Researcher: This site sets a mixed problem. Exposed aromatic side chains lie close to basic and acidic ones, so a binder has to cover greasy surface and also match charges of both signs. The target is a 2Fe-2S ferredoxin-type domain-containing protein from Paraferrimonas, and the binder is a nanobody.

The target sequence: MSWIYLKNHKPIFYADDNRTLLETLEDNKVESYSECRNGYCGTCRIKLVNGEVSYPDEPLSHVESDECLPCCCYPVGDVEVNIE

The starting nanobody: EVQLVESGGGLVQPGGSLRLSCAASGVTGDIIAVGWFRQAPGKGREFVATHYSELDDYRTNYADSVKGRFTISRDNAGNSVYLQMNSLRAEDTAVYYCLFATAYGLSFRGAYAYWGQGTQVTVSS

Modelled complex:
Amino acid sequence: MSWIYLKNHKPIFYADDNRTLLETLEDNKVESYSECRNGYCGTCRIKLVNGEVSYPDEPLSHVESDECLPCCCYPVGDVEVNIE
Amino acid sequence: EVQLVESGGGLVQPGGSLRLSCAASGVTGDIIAVGWFRQAPGKGREFVATHYSELDDYRTNYADSVKGRFTISRDNAGNSVYLQMNSLRAEDTAVYYCLFATAYGLSFRGAYAYWGQGTQVTVSS
């Protein structure tokens, strides 16, 4: 289980329910962007301010160490993200 | 202080039904999510169902093993959560724990998860 923190938003609870970070953000009505939803286009890319994520499959788009693709990753412990 | 009291467990035959209840008292801050987890003997606690309680549309999620059989719900006052369990199977035998995930303000310091003491569900012939 994990907490997901965003700037100016209440913490989001992640129940380790096998949903992606993007799905969890959407379930909590956080505005986000995605076109392919499988890591191909990189449109869902956001800043990973703190914490770690895991990718069960390697994303097709390049991902910097301070970024993540919510559509295809999962929180590993508590995370902080920024979706400007 | 926060107290969560589960009830409604018991012994039931395969194919039967049970309805679990969890009553919360002393909760402060915003209820971010409520849920049910279970633990079989010798195993870790596993996810069963969640309900994102601040959302108008009451979004829910279920473990694959219980989809279509279990339904999580919450009363309108928000201090009780329920799990309707239908078509019960032997592998559903476990101690069931309710969870209230709360946050106070926007800070990391105000995020807490509270667990009940558990209620035993035994599915056996």

Modeller: Numbering runs sequentially along each chain. The structures are models, and every outcome is a predicted change in binding, not a measurement. In the starting model, the binder's CDR3 covers target Trp3, Tyr5, Pro11 and Phe13, while CDR2 reaches a more polar stretch around target Lys10, Asp27, Asn28 and Lys29.

Researcher: Each round is compared with the parent, the best design so far. The first combines Asp56Glu and Arg59Tyr in CDR2 with Ala111Leu in CDR3. What happens?

Modeller: Predicted binding is reduced, so the start remains the parent. There, Arg59 hydrogen-bonds to the backbone of target Glu26 and lies against target Asp27, and Ala111 touches target Trp3 and Pro11. Asp56 has no steady contact. The variant's own contacts can't be placed reliably. Losing a positive charge beside Asp27 may contribute, but the three replacements aren't separated.

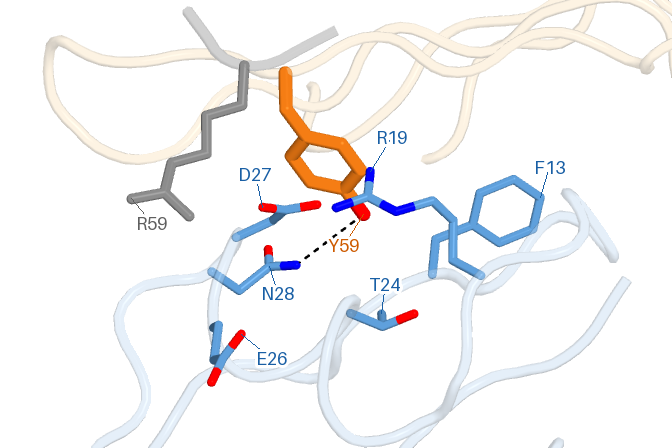
Binder Arg59Tyr near the target's Arg19, Glu26, Asp27 and Asn28, with the old side chain gray, the new one orange and the target blue. In every panel, a dashed line is a polar contact in that particular model; the text follows the consensus of the predictions, so the two can differ.

Researcher: Next, two CDR2 replacements together: Tyr52Glu and Glu54Leu. One adds an acid and the other removes one.

Modeller: The pair is computed to be favorable, and both are carried forward. Tyr52 was hydrogen-bonded to the backbone of target Phe13 and rested on Asn28; Glu52 instead forms a salt bridge with target Arg19. Glu54 gives up a salt bridge with target Lys10, and Leu54 now covers Asn28. The new charge pairing at Arg19 is a likely reason, though the round doesn't divide the credit.

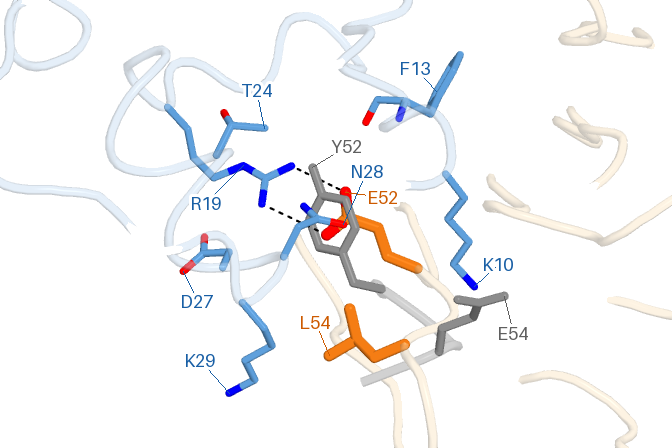
Binder Tyr52Glu and Glu54Leu near the target's Lys10, Phe13, Arg19 and Asn28.

Researcher: Now a spread of changes: Ala33Asn in CDR1, Leu54Asn in CDR2 and Leu99Phe in CDR3.

Modeller: Predicted binding is essentially unchanged, and the parent stays. Asn33 keeps its place against target Phe13 and adds a hydrogen bond to that residue's backbone. Asn54 still covers target Asn28, reaches Lys29 and bonds to the backbone of Asp27. Phe99 stays on Phe13 and extends to Ala15. Elsewhere, Phe47 loses Ala15 and Ala111 loses Tyr5, which may offset the gains.

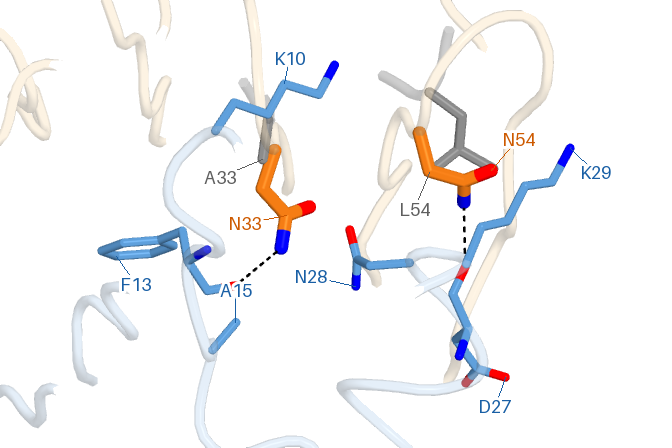
Binder Leu54Asn and Ala33Asn near the target's Phe13, Asp27, Asn28 and Lys29.

Researcher: A single CDR3 replacement, then: Leu106Trp, exchanging one large nonpolar side chain for a larger aromatic one.

Modeller: It is predicted to be harmless, but no better than the parent, so it isn't adopted. Leucine and tryptophan both lie across target Asn8, His9 and Lys10. The extra size brings no new neighbor, which fits the flat result.

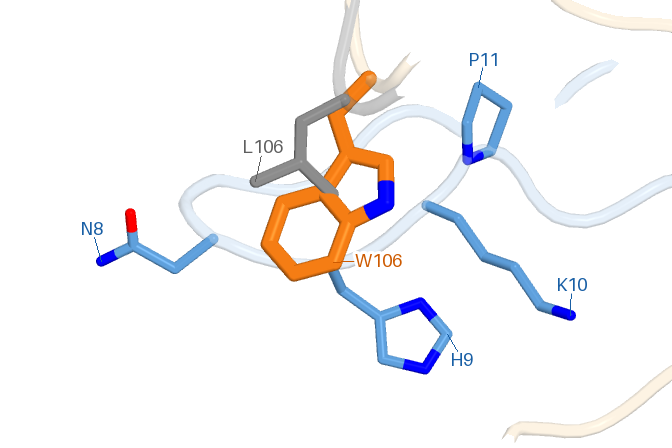
Binder Leu106Trp near the target's Asn8, His9, Lys10 and Pro11.

Researcher: The following round repeats Leu106Trp and adds two CDR2 acids, Ser53Asp and Leu55Asp. Does the company matter?

Modeller: This set is expected to help, and all three replacements join the parent. Ser53 only grazed target Lys10, whereas Asp53 makes a backbone hydrogen bond to it. Position 55 has no steady contact before or after. Trp106 now reaches target Pro11 as well. Since Leu106Trp alone changed little, the acids probably matter, plausibly by placing negative charge near Lys10. Their separate shares are unknown.

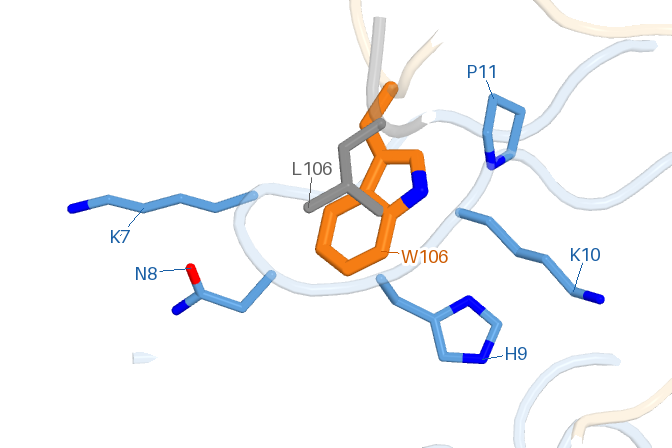
Binder Leu106Trp near the target's Asn8, His9, Lys10 and Pro11.

Researcher: What about Asp57Met, also in CDR2, which trades a charge for a flexible nonpolar chain?

Modeller: It is computed to be unfavorable, and Asp57 is retained. Both side chains merely skim target Lys29, so the contacts show little difference. Removing a negative charge near a lysine is a reasonable suspicion, no more.

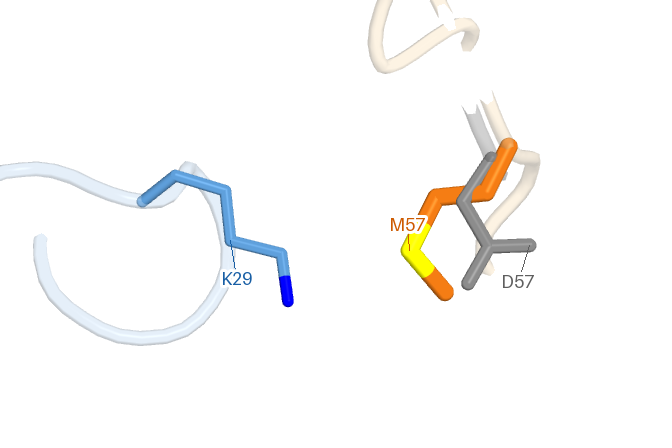
Binder Asp57Met near the target's Lys29.

Researcher: At the far end of CDR3, Ala113Gln offers a longer, polar side chain.

Modeller: Predicted binding is unchanged, near enough, and the parent keeps Ala113. The alanine has only a glancing contact with target Trp3; glutamine lies against both Trp3 and Phe13. A polar chain may gain little from covering aromatic surface, so added contact need not mean added predicted affinity.

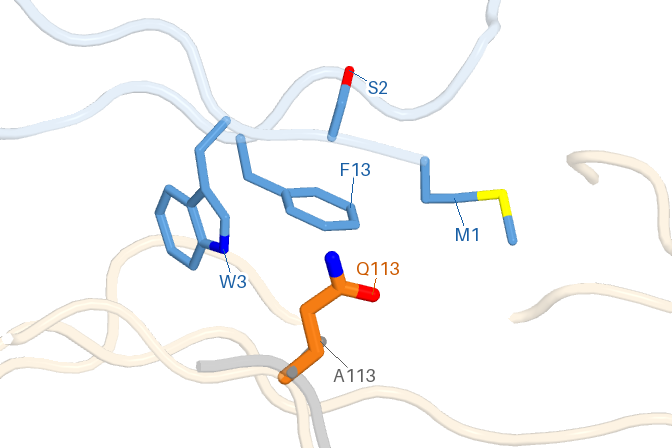
Binder Ala113Gln near the target's Met1, Ser2, Trp3 and Phe13.

Researcher: Three CDR3 replacements come together next: Ala101Val, Trp106Leu and Tyr112Ala.

Modeller: The combination is predicted to be strongly harmful, and none is kept. In the parent, Ala101 sits against target Trp3 and Phe13, Trp106 spans Asn8 to Pro11, and Tyr112 makes slight contact with Trp3. No dependable placement emerges for the variant. Extra bulk at 101 and lost aromatic surface at 106 and 112 are all candidates.

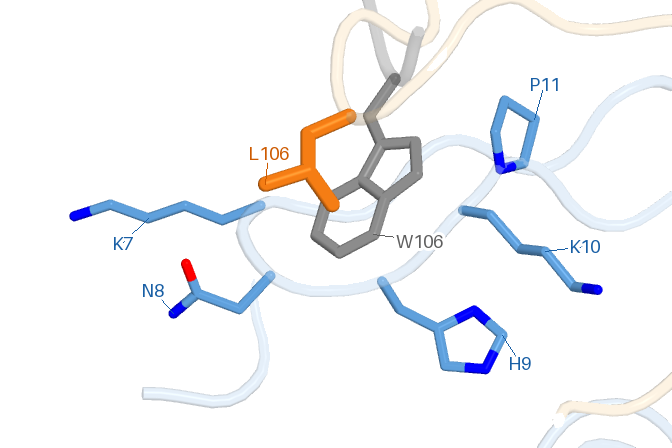
Binder Trp106Leu near the target's Asn8, His9, Lys10 and Pro11, with the variant laid onto the earlier design's pose.

Researcher: Another CDR3 trio: Leu99Phe, Ala101Leu and Ala111Val, each a larger nonpolar side chain.

Modeller: Predicted binding is greatly reduced; the parent stands. Leu99 rests on target Phe13, Ala101 on Trp3 and Phe13, and Ala111 on Trp3 and Tyr5. The variant's contacts are again too uncertain to read. Leu99Phe sat in an earlier round that came out even, so the added size at 101 or 111 looks more suspect, without proof.

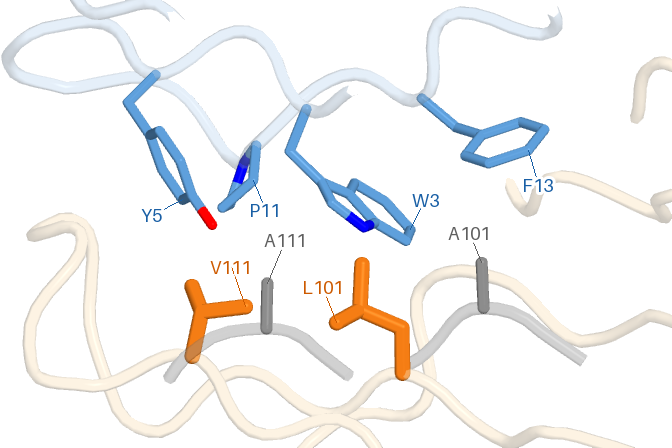
Binder Ala111Val and Ala101Leu near the target's Trp3, Tyr5, Pro11 and Phe13.

Researcher: Position 99 alone, now with a charge: Leu99Lys.

Modeller: This is expected to hurt badly, and leucine remains. Leu99 covers the aromatic face of target Phe13. Lysine's new contacts can't be assigned with confidence, but a charged group is a poor replacement for a nonpolar one there, and here no other replacement shares the blame.

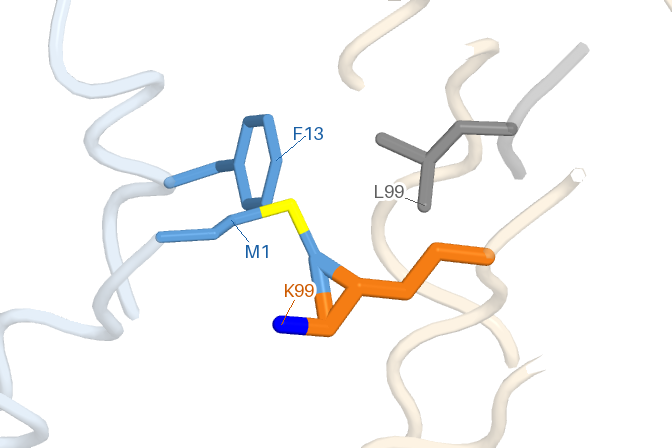
Binder Leu99Lys near the target's Met1 and Phe13.

Researcher: Then Asp57Tyr and Arg59Gln in CDR2, with Ala113Tyr in CDR3. That is two added aromatics and one lost charge.

Modeller: As a set they are computed to be unfavorable, so the parent is unaltered. Tyr57 does gain contact with target Lys29 and a hydrogen bond to the backbone of Asp27. Tyr113 touches Met1, Trp3 and Phe13 and hydrogen-bonds to Trp3. But Gln59 loses Arg59's salt bridge with target Asp27, and Glu52 loses its hydrogen bond to Asn28. Weaker charge pairing may outweigh the new contacts.

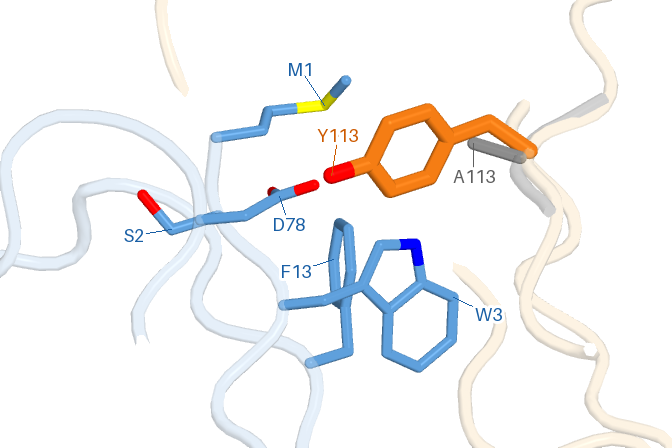
Binder Ala113Tyr near the target's Met1, Trp3, Phe13 and Asp78.

Researcher: Arg59Lys would keep the positive charge. It arrives with Asp53Gly, also in CDR2.

Modeller: Predicted binding is reduced, and neither is taken up. Lys59 does preserve the salt bridge with target Asp27. Gly53 has no steady contact, where Asp53 had a backbone hydrogen bond to target Lys10. Suspicion therefore leans toward losing the acid at 53, but lysine at 59 isn't cleared.

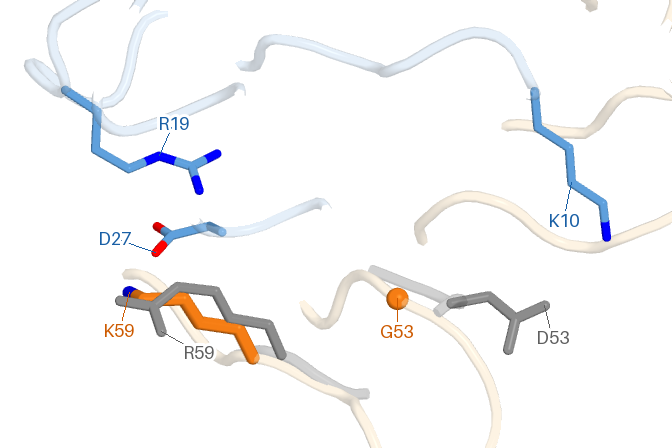
Binder Arg59Lys and Asp53Gly near the target's Lys10, Arg19 and Asp27.

Researcher: Ala101 has changed only in company so far. What does Ala101Ile do by itself?

Modeller: Alone, it is predicted to be severely harmful, so alanine stays. Ala101 fits against target Trp3 and Phe13. The isoleucine model offers no trustworthy contacts, but the side chain is still nonpolar, so its size is the likelier problem.

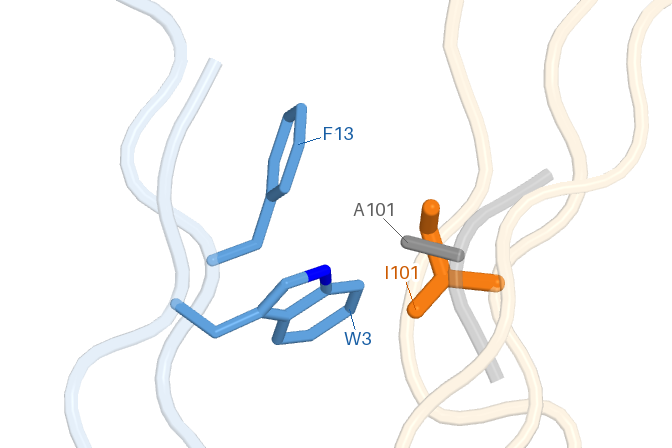
Binder Ala101Ile near the target's Trp3 and Phe13.

Researcher: One replacement in each CDR follows: Ala33Phe, Leu54Ile and Phe108Leu.

Modeller: Together they are expected to hurt a great deal, and the parent holds. Phe33 adds target Ala15 to its Phe13 contact, and Ile54 adds Lys29 to Asn28. Leu108 keeps Tyr5 but loses Glu80. Nearby, Ile32 and Asp53 both lose target Lys10. Those losses, or the missing aromatic ring at 108, could be responsible; the round can't say which.

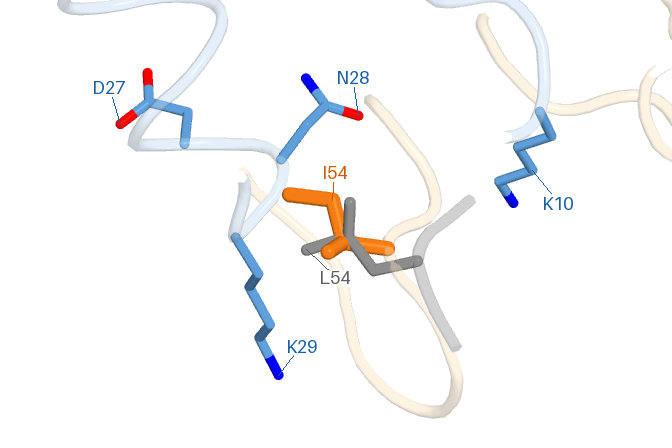
Binder Leu54Ile near the target's Lys10, Asp27, Asn28 and Lys29.

Researcher: Two positions now go back to their starting residues, Glu52Tyr and Trp106Leu, alongside Ile32Val in CDR1.

Modeller: The round is computed to be unfavorable, and the parent is kept. Tyr52 recovers the hydrogen bond to the backbone of target Phe13 and touches Phe13, Asp27 and Asn28, but the salt bridge with Arg19 is gone. Val32 keeps Trp3 and loses Lys10; Leu106 loses Pro11. The missing charge pair is a plausible cause, though not an isolated one.

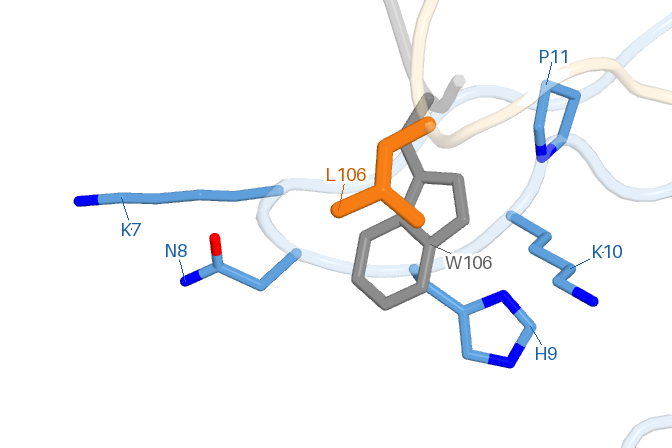
Binder Trp106Leu near the target's Asn8, His9, Lys10 and Pro11.

Researcher: Thr102Leu in CDR3 replaces a small polar side chain with a nonpolar one. What is its effect?

Modeller: Predicted binding is improved, and Leu102 enters the parent. The contacts don't explain it: threonine and leucine alike have only marginal contact with target Trp3. An effect within the binder's own loop is possible, but nothing here shows it.

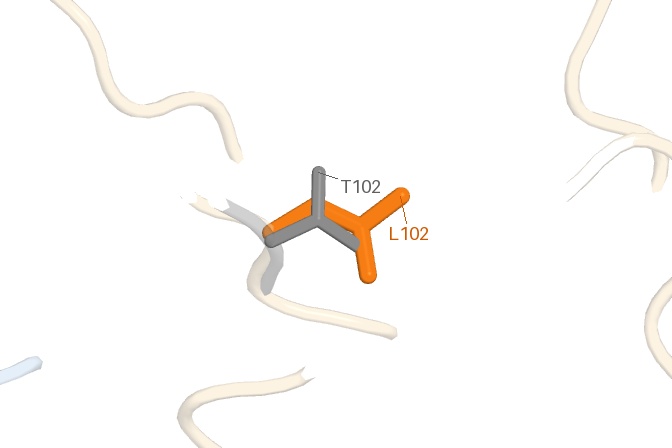
Binder Thr102Leu, with no target residue close enough to be drawn.

Researcher: Glu52Tyr returns, this time with Arg109Tyr in CDR3.

Modeller: The pair is predicted to be harmful, leaving the parent in place. Tyr52 again exchanges the Arg19 salt bridge for contact with target Phe13, Asp27 and Asn28. Tyr109 keeps the backbone hydrogen bond to Tyr5 and gains a hydrogen bond to Asn50, yet Phe108 loses Asp78. Losing the acid opposite Arg19 fits the result, but the two replacements remain unseparated.

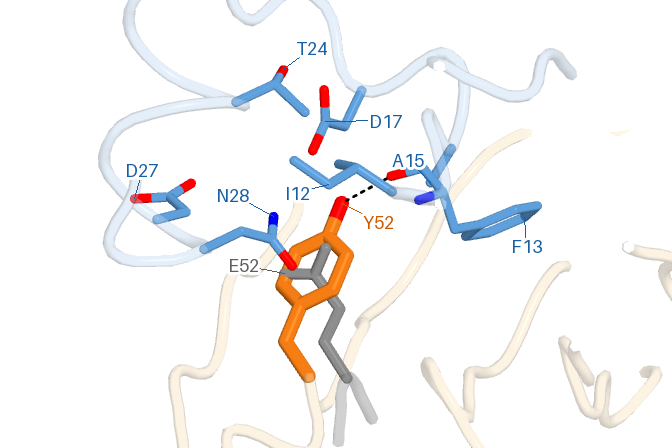
Binder Glu52Tyr near the target's Phe13, Asp17, Asp27 and Asn28.

Researcher: And Glu52Gln, similar in size but uncharged, with Thr50Ile in CDR2 and Arg109Met in CDR3?

Modeller: Predicted binding is very much reduced, and all three are dropped. Gln52 hydrogen-bonds to the backbone of target Phe13 but can't form a salt bridge with Arg19. Ile50 gains Phe13 and Ala15, while Met109 loses the backbone hydrogen bond to Tyr5. Lost charge at 52 may contribute, alongside that lost bond.

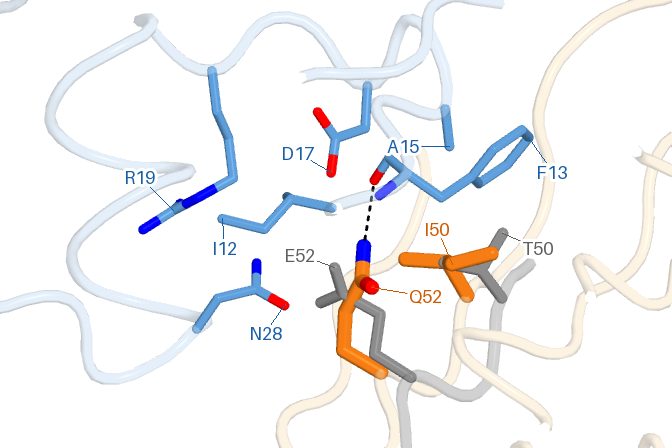
Binder Glu52Gln and Thr50Ile near the target's Phe13, Ala15, Asp17 and Arg19.

Researcher: Finally, two aromatics in CDR3: Ala103Tyr and Ala113Phe.

Modeller: They are computed to be unfavorable, so the parent survives. Tyr103 covers target Lys10 as well as Pro11, and Phe113 spreads over Met1, Ser2, Trp3 and Phe13. Meanwhile Asp53 loses its hydrogen bond to Lys10, and Glu52 loses the one to Asn28. The added bulk may disturb those polar contacts, though which residue does so is unclear.

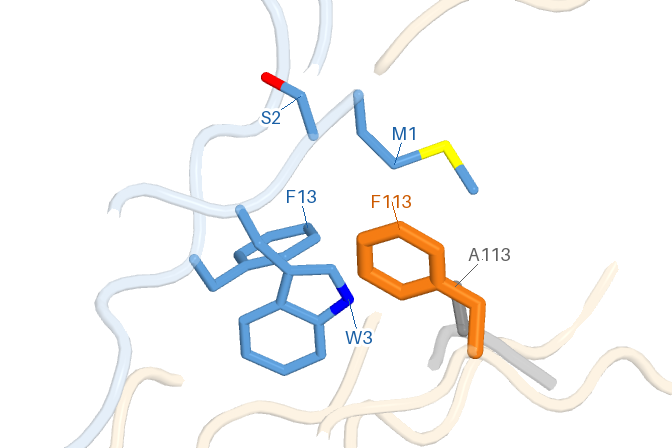
Binder Ala113Phe near the target's Met1, Ser2, Trp3 and Phe13.

Researcher: Which design is the overall best, then?

Modeller: It is the parent carrying Tyr52Glu, Ser53Asp, Glu54Leu, Leu55Asp, Thr102Leu and Leu106Trp, with predicted binding far better than the start's.

The final nanobody: EVQLVESGGGLVQPGGSLRLSCAASGVTGDIIAVGWFRQAPGKGREFVATHEDLDDDYRTNYADSVKGRFTISRDNAGNSVYLQMNSLRAEDTAVYYCLFALAYGWSFRGAYAYWGQGTQVTVSS

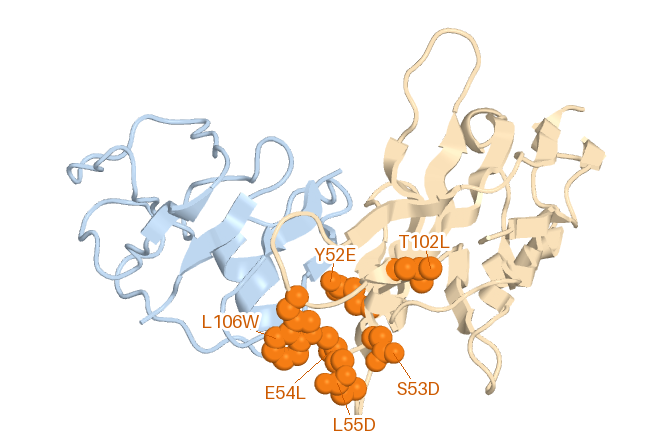
The whole final complex, with the target pale blue, the binder pale orange and the side chains that differ from the start shown as orange spheres.

Researcher: What does this target want from a binder?

Modeller: The predictions favor acids in CDR2 facing the target's basic residues. Glu52 pairs with Arg19, and each round that removes it does worse, though always in company. Asp53 and Asp55 both form salt bridges with Lys10 in the final model, but they arrived together. Asp57 is best left acidic, and Arg59 is best kept opposite Asp27, with less certainty about why. Position 54 is less clear: leucine came in with a helpful pair, and asparagine sat in a neutral round.

In CDR3, the predictions favor a nonpolar side chain at 99, against Phe13, and warn clearly against lysine. Position 101 wants alanine beside Trp3 and Phe13; isoleucine alone is strongly unfavorable. Small residues also look safer at 103 and 111, although larger ones were tried only in combinations. Trp106 suits the stretch from Asn8 to Pro11, but did little by itself. Phe108 is worth keeping over Tyr5, with the same caution about combinations. Leu102 helps for reasons the contacts don't reveal.

What to avoid is bulk where CDR3 fits closely, charge against Phe13, and trading a matched charge for more surface contact. At 113, glutamine added contact without predicted benefit, and the rounds with aromatics there did worse.